How can an antibody grip a surface where opposite charges sit side by side? This site on single-stranded DNA-binding protein mixes basic and acidic residues along a helix and neighboring strands, so a charged side chain that attracts one may repel the next.

Every structure and binding outcome here is computed, not measured.

Target sequence: MTASITLVGRAATPLAAVFYESGSVRVTFAVTINRRRFGGPSEPFFLELWGKPAQRAHDEVQLGALIGVVGDLRMQDGKPWILVDRLEVLCAPCSDAAEVA

Starting antibody Fv: VH: EVQLQESGPSLVKPSQTLSLTCSVTGDSVSSGAYSWIRKFPGNKLEYMGYISKKGVTIYHPSLKSRISITRDTSKNQHYLQLSSVTTEDTATYYCANEPNGYWGEGTLVTVSA VL: DIVLTQSPATLSVTPGDSVSLSCRASQSINDYLHWYQQKSHESPRLLIKYATTLESGIPSRFSGSGSGTDFTLSINSVETEDFGMYFCQQDLSTISTFGGGTKLEIK

Here is the predicted structure of the unmutated complex.
Amino acid sequence: MTASITLVGRAATPLAAVFYESGSVRVTFAVTINRRRFGGPSEPFFLELWGKPAQRAHDEVQLGALIGVVGDLRMQDGKPWILVDRLEVLCAPCSDAAEVA
Amino acid sequence: EVQLQESGPSLVKPSQTLSLTCSVTGDSVSSGAYSWIRKFPGNKLEYMGYISKKGVTIYHPSLKSRISITRDTSKNQHYLQLSSVTTEDTATYYCANEPNGYWGEGTLVTVSA
Amino acid sequence: DIVLTQSPATLSVTPGDSVSLSCRASQSINDYLHWYQQKSHESPRLLIKYATTLESGIPSRFSGSGSGTDFTLSINSVETEDFGMYFCQQDLSTISTFGGGTKLEIK
Repeated sequence: MTASITLVGRAATPLAAVFYESGSVRVTFAVTINRRRFGGPSEPFFLELWGKPAQRAHDEVQLGALIGVVGDLRMQDGKPWILVDRLEVLCAPCSDAAEVA
Repeated sequence: EVQLQESGPSLVKPSQTLSLTCSVTGDSVSSGAYSWIRKFPGNKLEYMGYISKKGVTIYHPSLKSRISITRDTSKNQHYLQLSSVTTEDTATYYCANEPNGYWGEGTLVTVSA
Repeated sequence: DIVLTQSPATLSVTPGDSVSLSCRASQSINDYLHWYQQKSHESPRLLIKYATTLESGIPSRFSGSGSGTDFTLSINSVETEDFGMYFCQQDLSTISTFGGGTKLEIK
């Protein structure tokens, strides 16, 4: 059994897409949330999307975009993965590259 | 407002290639994804395939060997080519955006000797 | 392949009646289900997106419900302009599929 999760975070890696002979599409990438206030380092959640929602995310989600995610949380190889049901872009990358370092 | 219009021949002979054009106004073909959908006699709809915003094409497995979807951003058009047609390809062909909220008027294509 | 089964195939009603059209998916599609109306010699018109969200410009007598595998389009007080074909579509798959349609016709 998996836990349902809703989170808001920023795309922390480029979206990686795999296109299968069957026509299926799998997209993976990482998202981070700001958890500094609660005493831990920001650790990524790994996102997995399939099908048309995956293709849409691959088209629309830029590195650093603020996204909202709903899906099922599971542990896979000791890492937190979310099998995404819904993903929404809340804000395109609003920060300049000058703010990053 | 996005508008789509299909154009091309209404009659194609068996074994030939069906070529259709979708002209888009009110948006750029490169700012969204676009699909081709056909409606057979008897009201059965089949999603043939699409071209993504980034130019990736995905096709229905049963058509994969004979379908090609392309676009020309300078003309703001996308295209369907279906090779080796048979009478079973007789249908009304629609282009649509993704998600499929805007559809063209459709063009009837008859495959007949 | 995700198969969508629509029922009934034909629904004969009098204007003013309220009706429900069924679409059942062969596996869960969450809320990735859309409803279309197609009148004779017209292209399909999107009515409901994501199972329940009414498309802009569609009369409020249309509503959608359901999630997972069982979905319903409801028309409260059918008007003469509502007669025609109704299709459901899933787009959870990269290549989406349509139901076989329900014909709504005057009794």

Numbering runs sequentially along each chain. Each design is made from, and compared with, the best design so far, initially the starting antibody.

## Design 1

Is binding preserved with light-chain L92F and T94S? No, predicted binding is greatly reduced. Light-chain Leu92 rests against target Pro53 and shares a backbone hydrogen bond with target Lys52, whereas phenylalanine only grazes them. Serine keeps threonine's bond to the target's Gly23 backbone but loses its contacts with Val25 and Lys52. Either change could be responsible, and both are dropped.

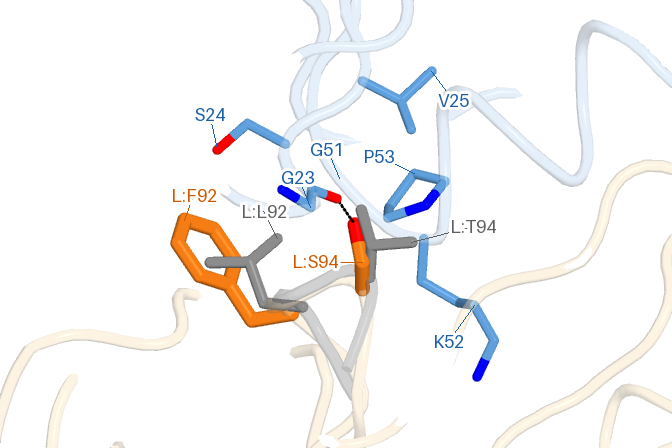
Light-chain L92F and T94S near target Gly23, Val25, Lys52 and Pro53, with old side chains gray, new ones orange and target residues blue. Only one of the repeated predictions is pictured each time, with dashes for its possible hydrogen bonds; the text goes by what most predictions agree on, which may be fewer bonds.

## Design 2

Is the design with heavy-chain I58P and light-chain T94V worse at binding? No, it is predicted to be about equivalent. Proline gives up isoleucine's contact with target Phe19. Valine, lacking threonine's hydroxyl, loses the bond to target Gly23 but lies against target Val25 and Gly51 and keeps the backbone bond to target Lys52. Its similar branched shape may be what matters. Neither change is kept.

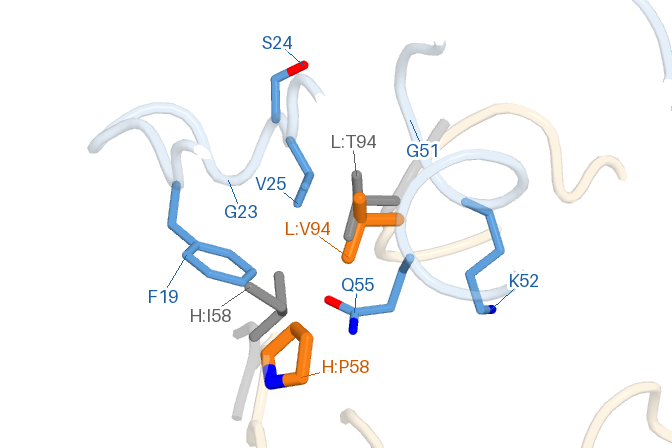
Heavy-chain I58P and light-chain T94V near target Phe19, Val25 and Lys52.

## Design 3

Does binding get worse or better with heavy-chain P99D and light-chain L92K? Better, the prediction says. Lysine keeps leucine's backbone bond to target Lys52 but leaves target Pro53. Proline only brushes target Arg56, while aspartate sits near the like-charged target Glu60. Heavy-chain Ser52 gains a hydrogen bond to target Asp59, and heavy-chain Glu98 loses its salt bridge to target Arg56. These mixed contacts do not clearly explain the gain. Both changes carry forward.

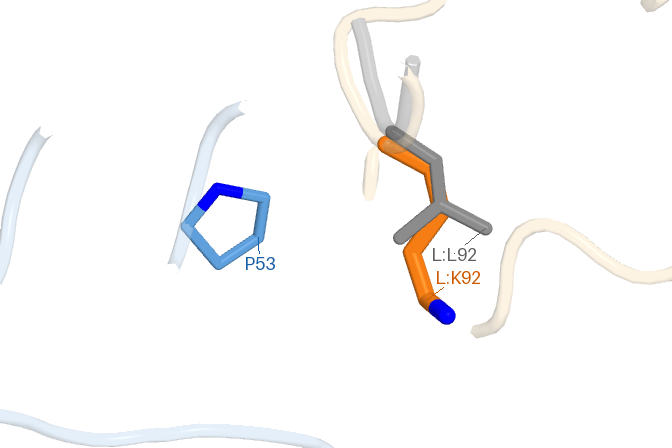
Light-chain L92K beside target Pro53.

## Design 4

With heavy-chain D99G and light-chain N30G, does the antibody hold on as well as before? Yes, about as well, as modelled. The glycines make no lasting contact, removing both aspartate's approach to target Glu60 and asparagine's hydrogen bond to target Asp85. Relieved repulsion may offset the lost bond. Neither change is kept.

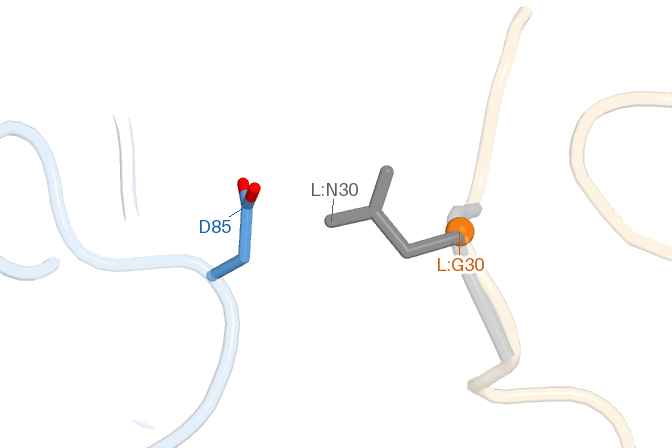
Light-chain N30G beside target Asp85.

## Design 5

Does light-chain D91W weaken or strengthen the association? It weakens the predicted association. Aspartate's salt bridge to target Arg56 gives way to a tryptophan lying against target Lys52. Heavy-chain Asp99 picks up that arginine, but heavy-chain Tyr50 loses touch with target Lys52, and light-chain Tyr32 with target Arg86. A small acid seems to suit this basic patch better than a bulky ring, and aspartate stays.

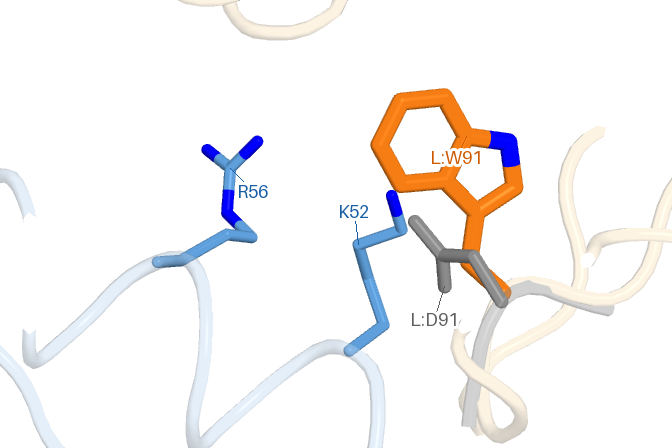
Light-chain D91W with target Lys52 and Arg56.

## Design 6

Do heavy-chain V56L and light-chain Y32K undermine what the best design so far does well? Yes, predicted binding falls. Leucine, like valine, touches target Phe19. Lysine keeps tyrosine's contacts with the target's Pro53 and Asp85 backbone and adds a salt bridge to that aspartate, but brings positive charge near target Arg86. Light-chain Thr94 also loses its bond to target Lys52. Repulsion may outweigh the new bridge, though neither change is tested alone. Both are dropped.

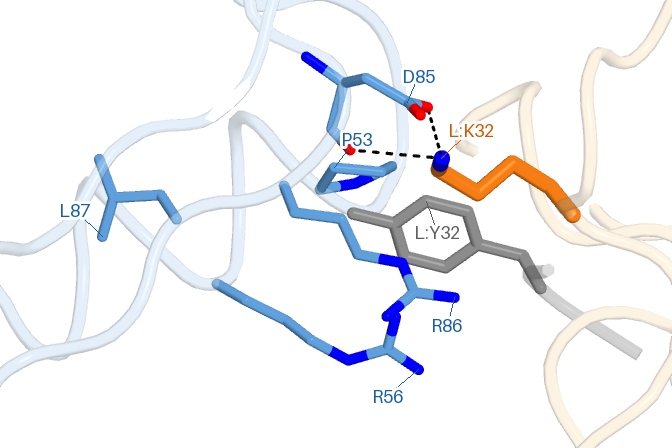
Light-chain Y32K near target Pro53, Asp85 and Arg86.

## Design 7

Is binding preserved with heavy-chain K54V? No, it is predicted to fall sharply. Lysine lies along target His58 and Asp59 and hydrogen-bonds to both, while valine scarcely reaches the aspartate. Heavy-chain Lys53 also lets go of target Asp59, and heavy-chain Ser52 of target Gln55. A new bridge from heavy-chain Asp99 to target Arg56 does not compensate. The long lysine probably anchors this loop, and it stays.

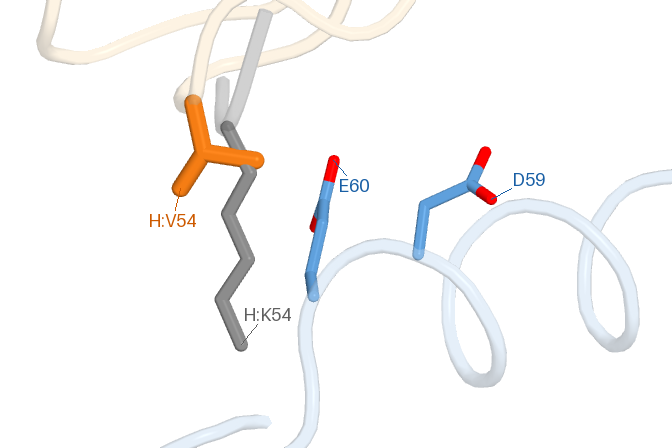
Heavy-chain K54V near target Asp59 and Glu60, with the old binder laid onto the new pose.

## Design 8

Is the design with heavy-chain Y50F and S52E worse at binding? Yes, it is predicted to be far worse. Beforehand, tyrosine leans on target Lys52 and Gln55, and serine hydrogen-bonds to target Asp59. The new complex cannot be placed reliably, so its contacts are unknown. Glutamate might repel that aspartate, but tyrosine's missing hydroxyl could also matter. Both changes are dropped.

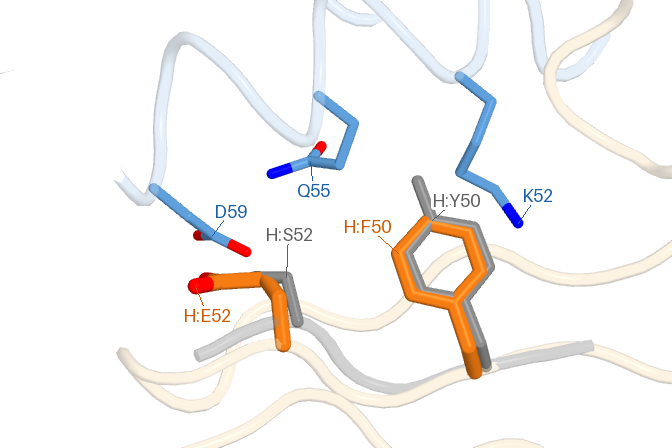
Heavy-chain Y50F and S52E laid onto the earlier design's pose, near target Lys52, Gln55 and Asp59.

## Design 9

Does binding get worse or better with heavy-chain G32H and V56I? Most likely neither, by the prediction. Histidine, like the glycine it replaces, has no persistent contact with the target. Isoleucine covers target Phe19 as valine does, apparently gaining little from its extra carbon. Neither change is kept.

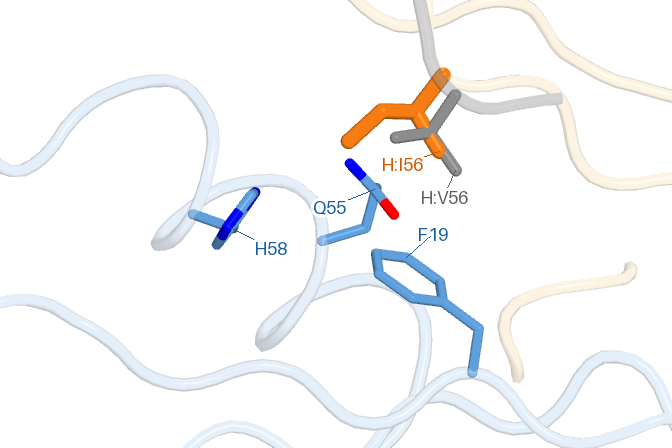
Heavy-chain V56I near target Phe19, Gln55 and His58.

## Design 10

With heavy-chain V56S, does the antibody hold on as well as before? No, it is expected to hold on less well. Small, polar serine loses valine's contact with target Phe19. Hydrogen bonds from heavy-chain Ser52 and Lys54 to target Asp59 also disappear, suggesting that nonpolar contact with the ring steadies the loop. Valine stays.

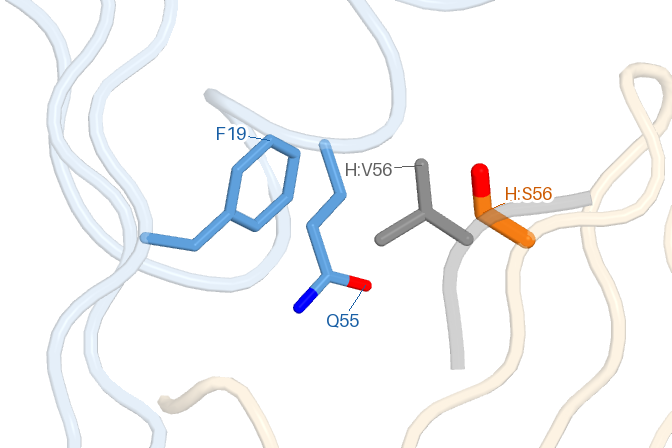
Heavy-chain V56S near target Phe19 and Gln55.

## Design 11

Does light-chain K92Y weaken or strengthen the association? It greatly weakens the modelled association. Tyrosine settles against target Trp50, and the backbone bond moves from target Lys52 to Gly51. Heavy-chain Lys53 and Lys54 lose their backbone bonds to target Asp59. Accommodating a ring may shift the antibody, which would also fit the phenylalanine in design 1. Lysine stays.

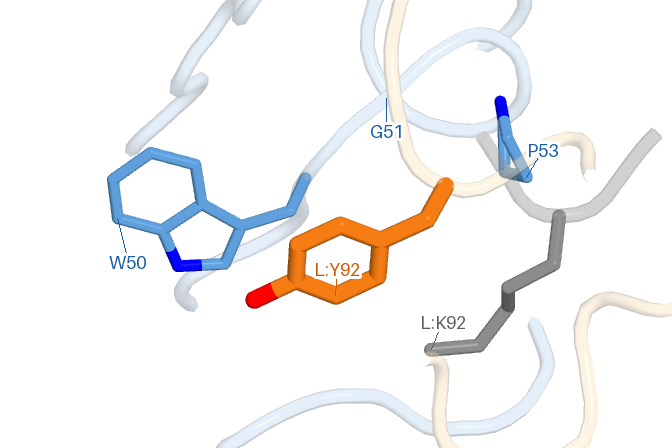
Light-chain K92Y near target Trp50, Gly51 and Pro53.

## Design 12

Does heavy-chain E98D undermine the best design so far? No, it builds on it, improving predicted binding. Aspartate keeps glutamate's salt bridge to target Lys52, nestles against that residue and adds a backbone bond to target Arg56. Heavy-chain Asp99 now pairs with that arginine and heavy-chain Tyr50 bonds to target Gln55, although light-chain Thr94 loses its bond to target Lys52. The shorter acid may allow a closer fit. The change carries forward.

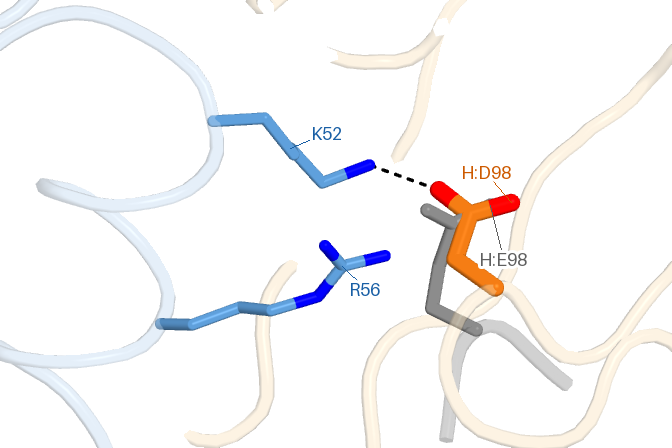
Heavy-chain E98D with target Lys52 and Arg56.

## Design 13

Is binding preserved with heavy-chain K53R and V56I? No, predicted binding is reduced. Arginine keeps lysine's contacts with target Asp59 and adds a bond to its backbone, but loses the salt bridge to target Glu60. Isoleucine still meets target Phe19 and appears tolerated in design 9, so the lost bridge is a plausible, unproven cause. Both changes are dropped.

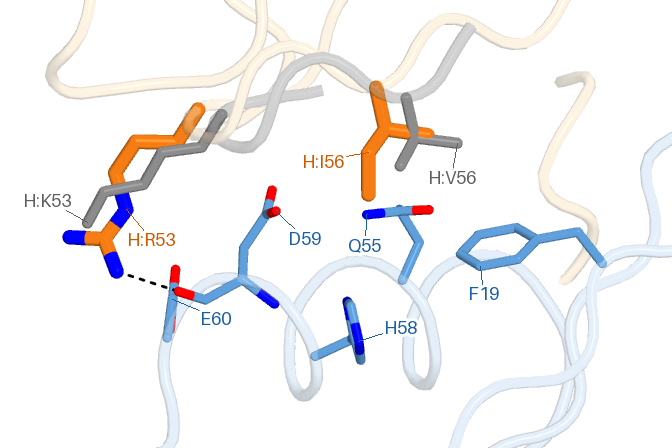
Heavy-chain K53R and V56I near target Phe19, Asp59 and Glu60.

## Design 14

Is the design with heavy-chain K54N and D98N worse at binding? Yes, it is computed to be much worse. Neutral amides replace the lysine that holds target His58 and Asp59 and the aspartate that pairs with target Lys52. Losing either could be costly, but the new arrangement is too uncertain to show what remains. Neither change is kept.

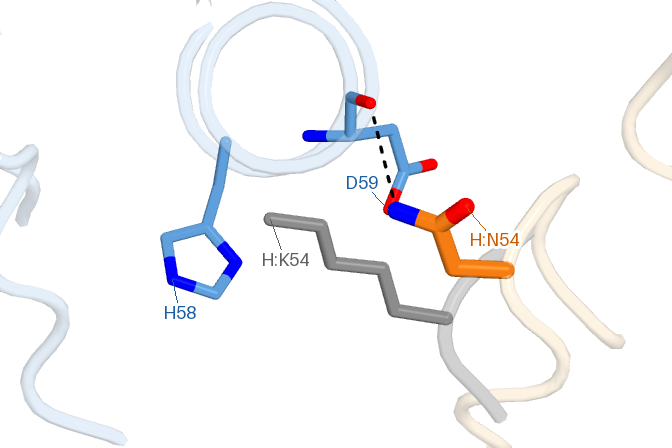
Heavy-chain K54N near target His58 and Asp59.

## Design 15

Does binding get worse or better with heavy-chain Y50I and light-chain N30I? Better, most likely, as modelled. Heavy-chain Ile50 only skims target Lys52 and Gln55, which tyrosine contacts closely. Light-chain Ile30 touches target Asp85 without asparagine's hydrogen bond. The gains lie elsewhere: heavy-chain Ile58 meets target Phe19, heavy-chain Pro61 meets target Ser22, and heavy-chain Asp98 forms a salt bridge with target Arg56. The pair may let the interface settle differently, and both carry forward.

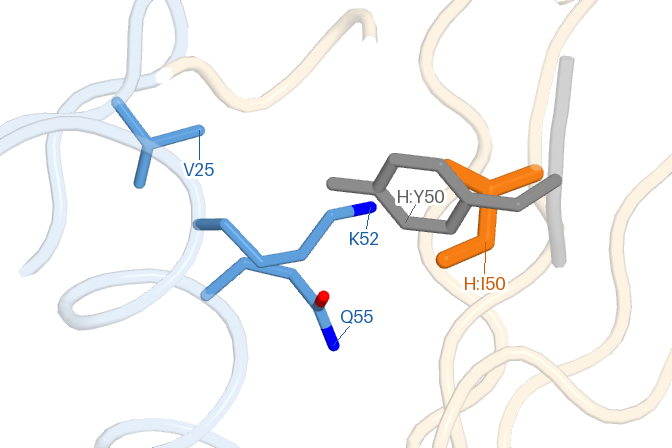
Heavy-chain Y50I near target Val25, Lys52 and Gln55.

## Design 16

Do heavy-chain D98L and light-chain Y32D undermine the best design so far? Yes, they lower predicted binding. Leucine forfeits aspartate's salt bridges to target Lys52 and Arg56. Light-chain Asp32 hardly reaches target Pro53 and loses tyrosine's contacts with target Asp85 and Arg86. Lost charge pairing and lost ring contact may both contribute. Both changes are dropped.

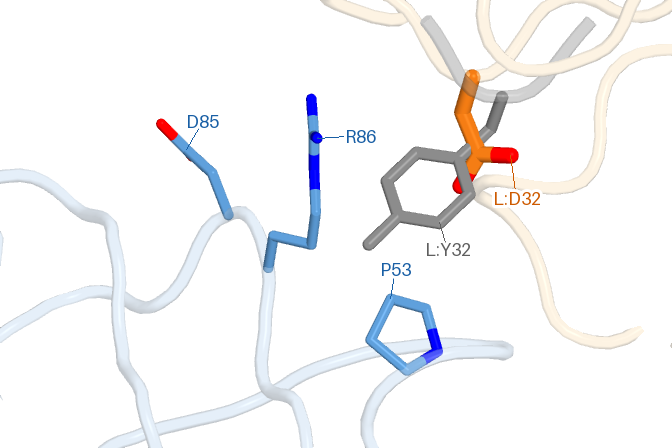
Light-chain Y32D near target Pro53, Asp85 and Arg86.

## What this target wants

Design 15 is the overall best, with a confidently modelled interface and far better predicted binding than the start. It carries heavy-chain Y50I, E98D and P99D, and light-chain N30I and L92K.

Final sequence: VH: EVQLQESGPSLVKPSQTLSLTCSVTGDSVSSGAYSWIRKFPGNKLEYMGIISKKGVTIYHPSLKSRISITRDTSKNQHYLQLSSVTTEDTATYYCANDDNGYWGEGTLVTVSA VL: DIVLTQSPATLSVTPGDSVSLSCRASQSIIDYLHWYQQKSHESPRLLIKYATTLESGIPSRFSGSGSGTDFTLSINSVETEDFGMYFCQQDKSTISTFGGGTKLEIK

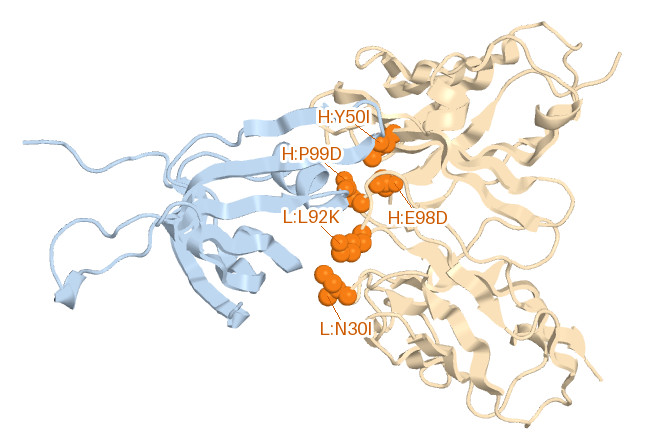
The whole final complex, with the target pale blue, the binder pale orange and side chains that differ from the start as orange spheres.

The predictions favor matching charge patch by patch. Short acids at heavy-chain 98 and light-chain 91 face target Lys52 and Arg56, while lysines at heavy-chain 53 and 54 hold the target's His58 to Glu60 stretch, supported by the small heavy-chain Ser52.

Around these, they favor a branched nonpolar residue at heavy-chain 56 against target Phe19, tyrosine at light-chain 32 across target Pro53, Asp85 and Arg86, and threonine or perhaps valine at light-chain 94 against target Val25. Light-chain 92 appears to need a non-aromatic side chain that preserves its backbone bond to target Lys52.

They disfavor aromatic rings at light-chain 91 and 92, shortening heavy-chain Lys54, and serine at heavy-chain 56. Paired changes also suggest caution with charges at heavy-chain 52 and light-chain 32. A new local contact is not enough, because predicted gains and losses often come with shifts elsewhere in the interface.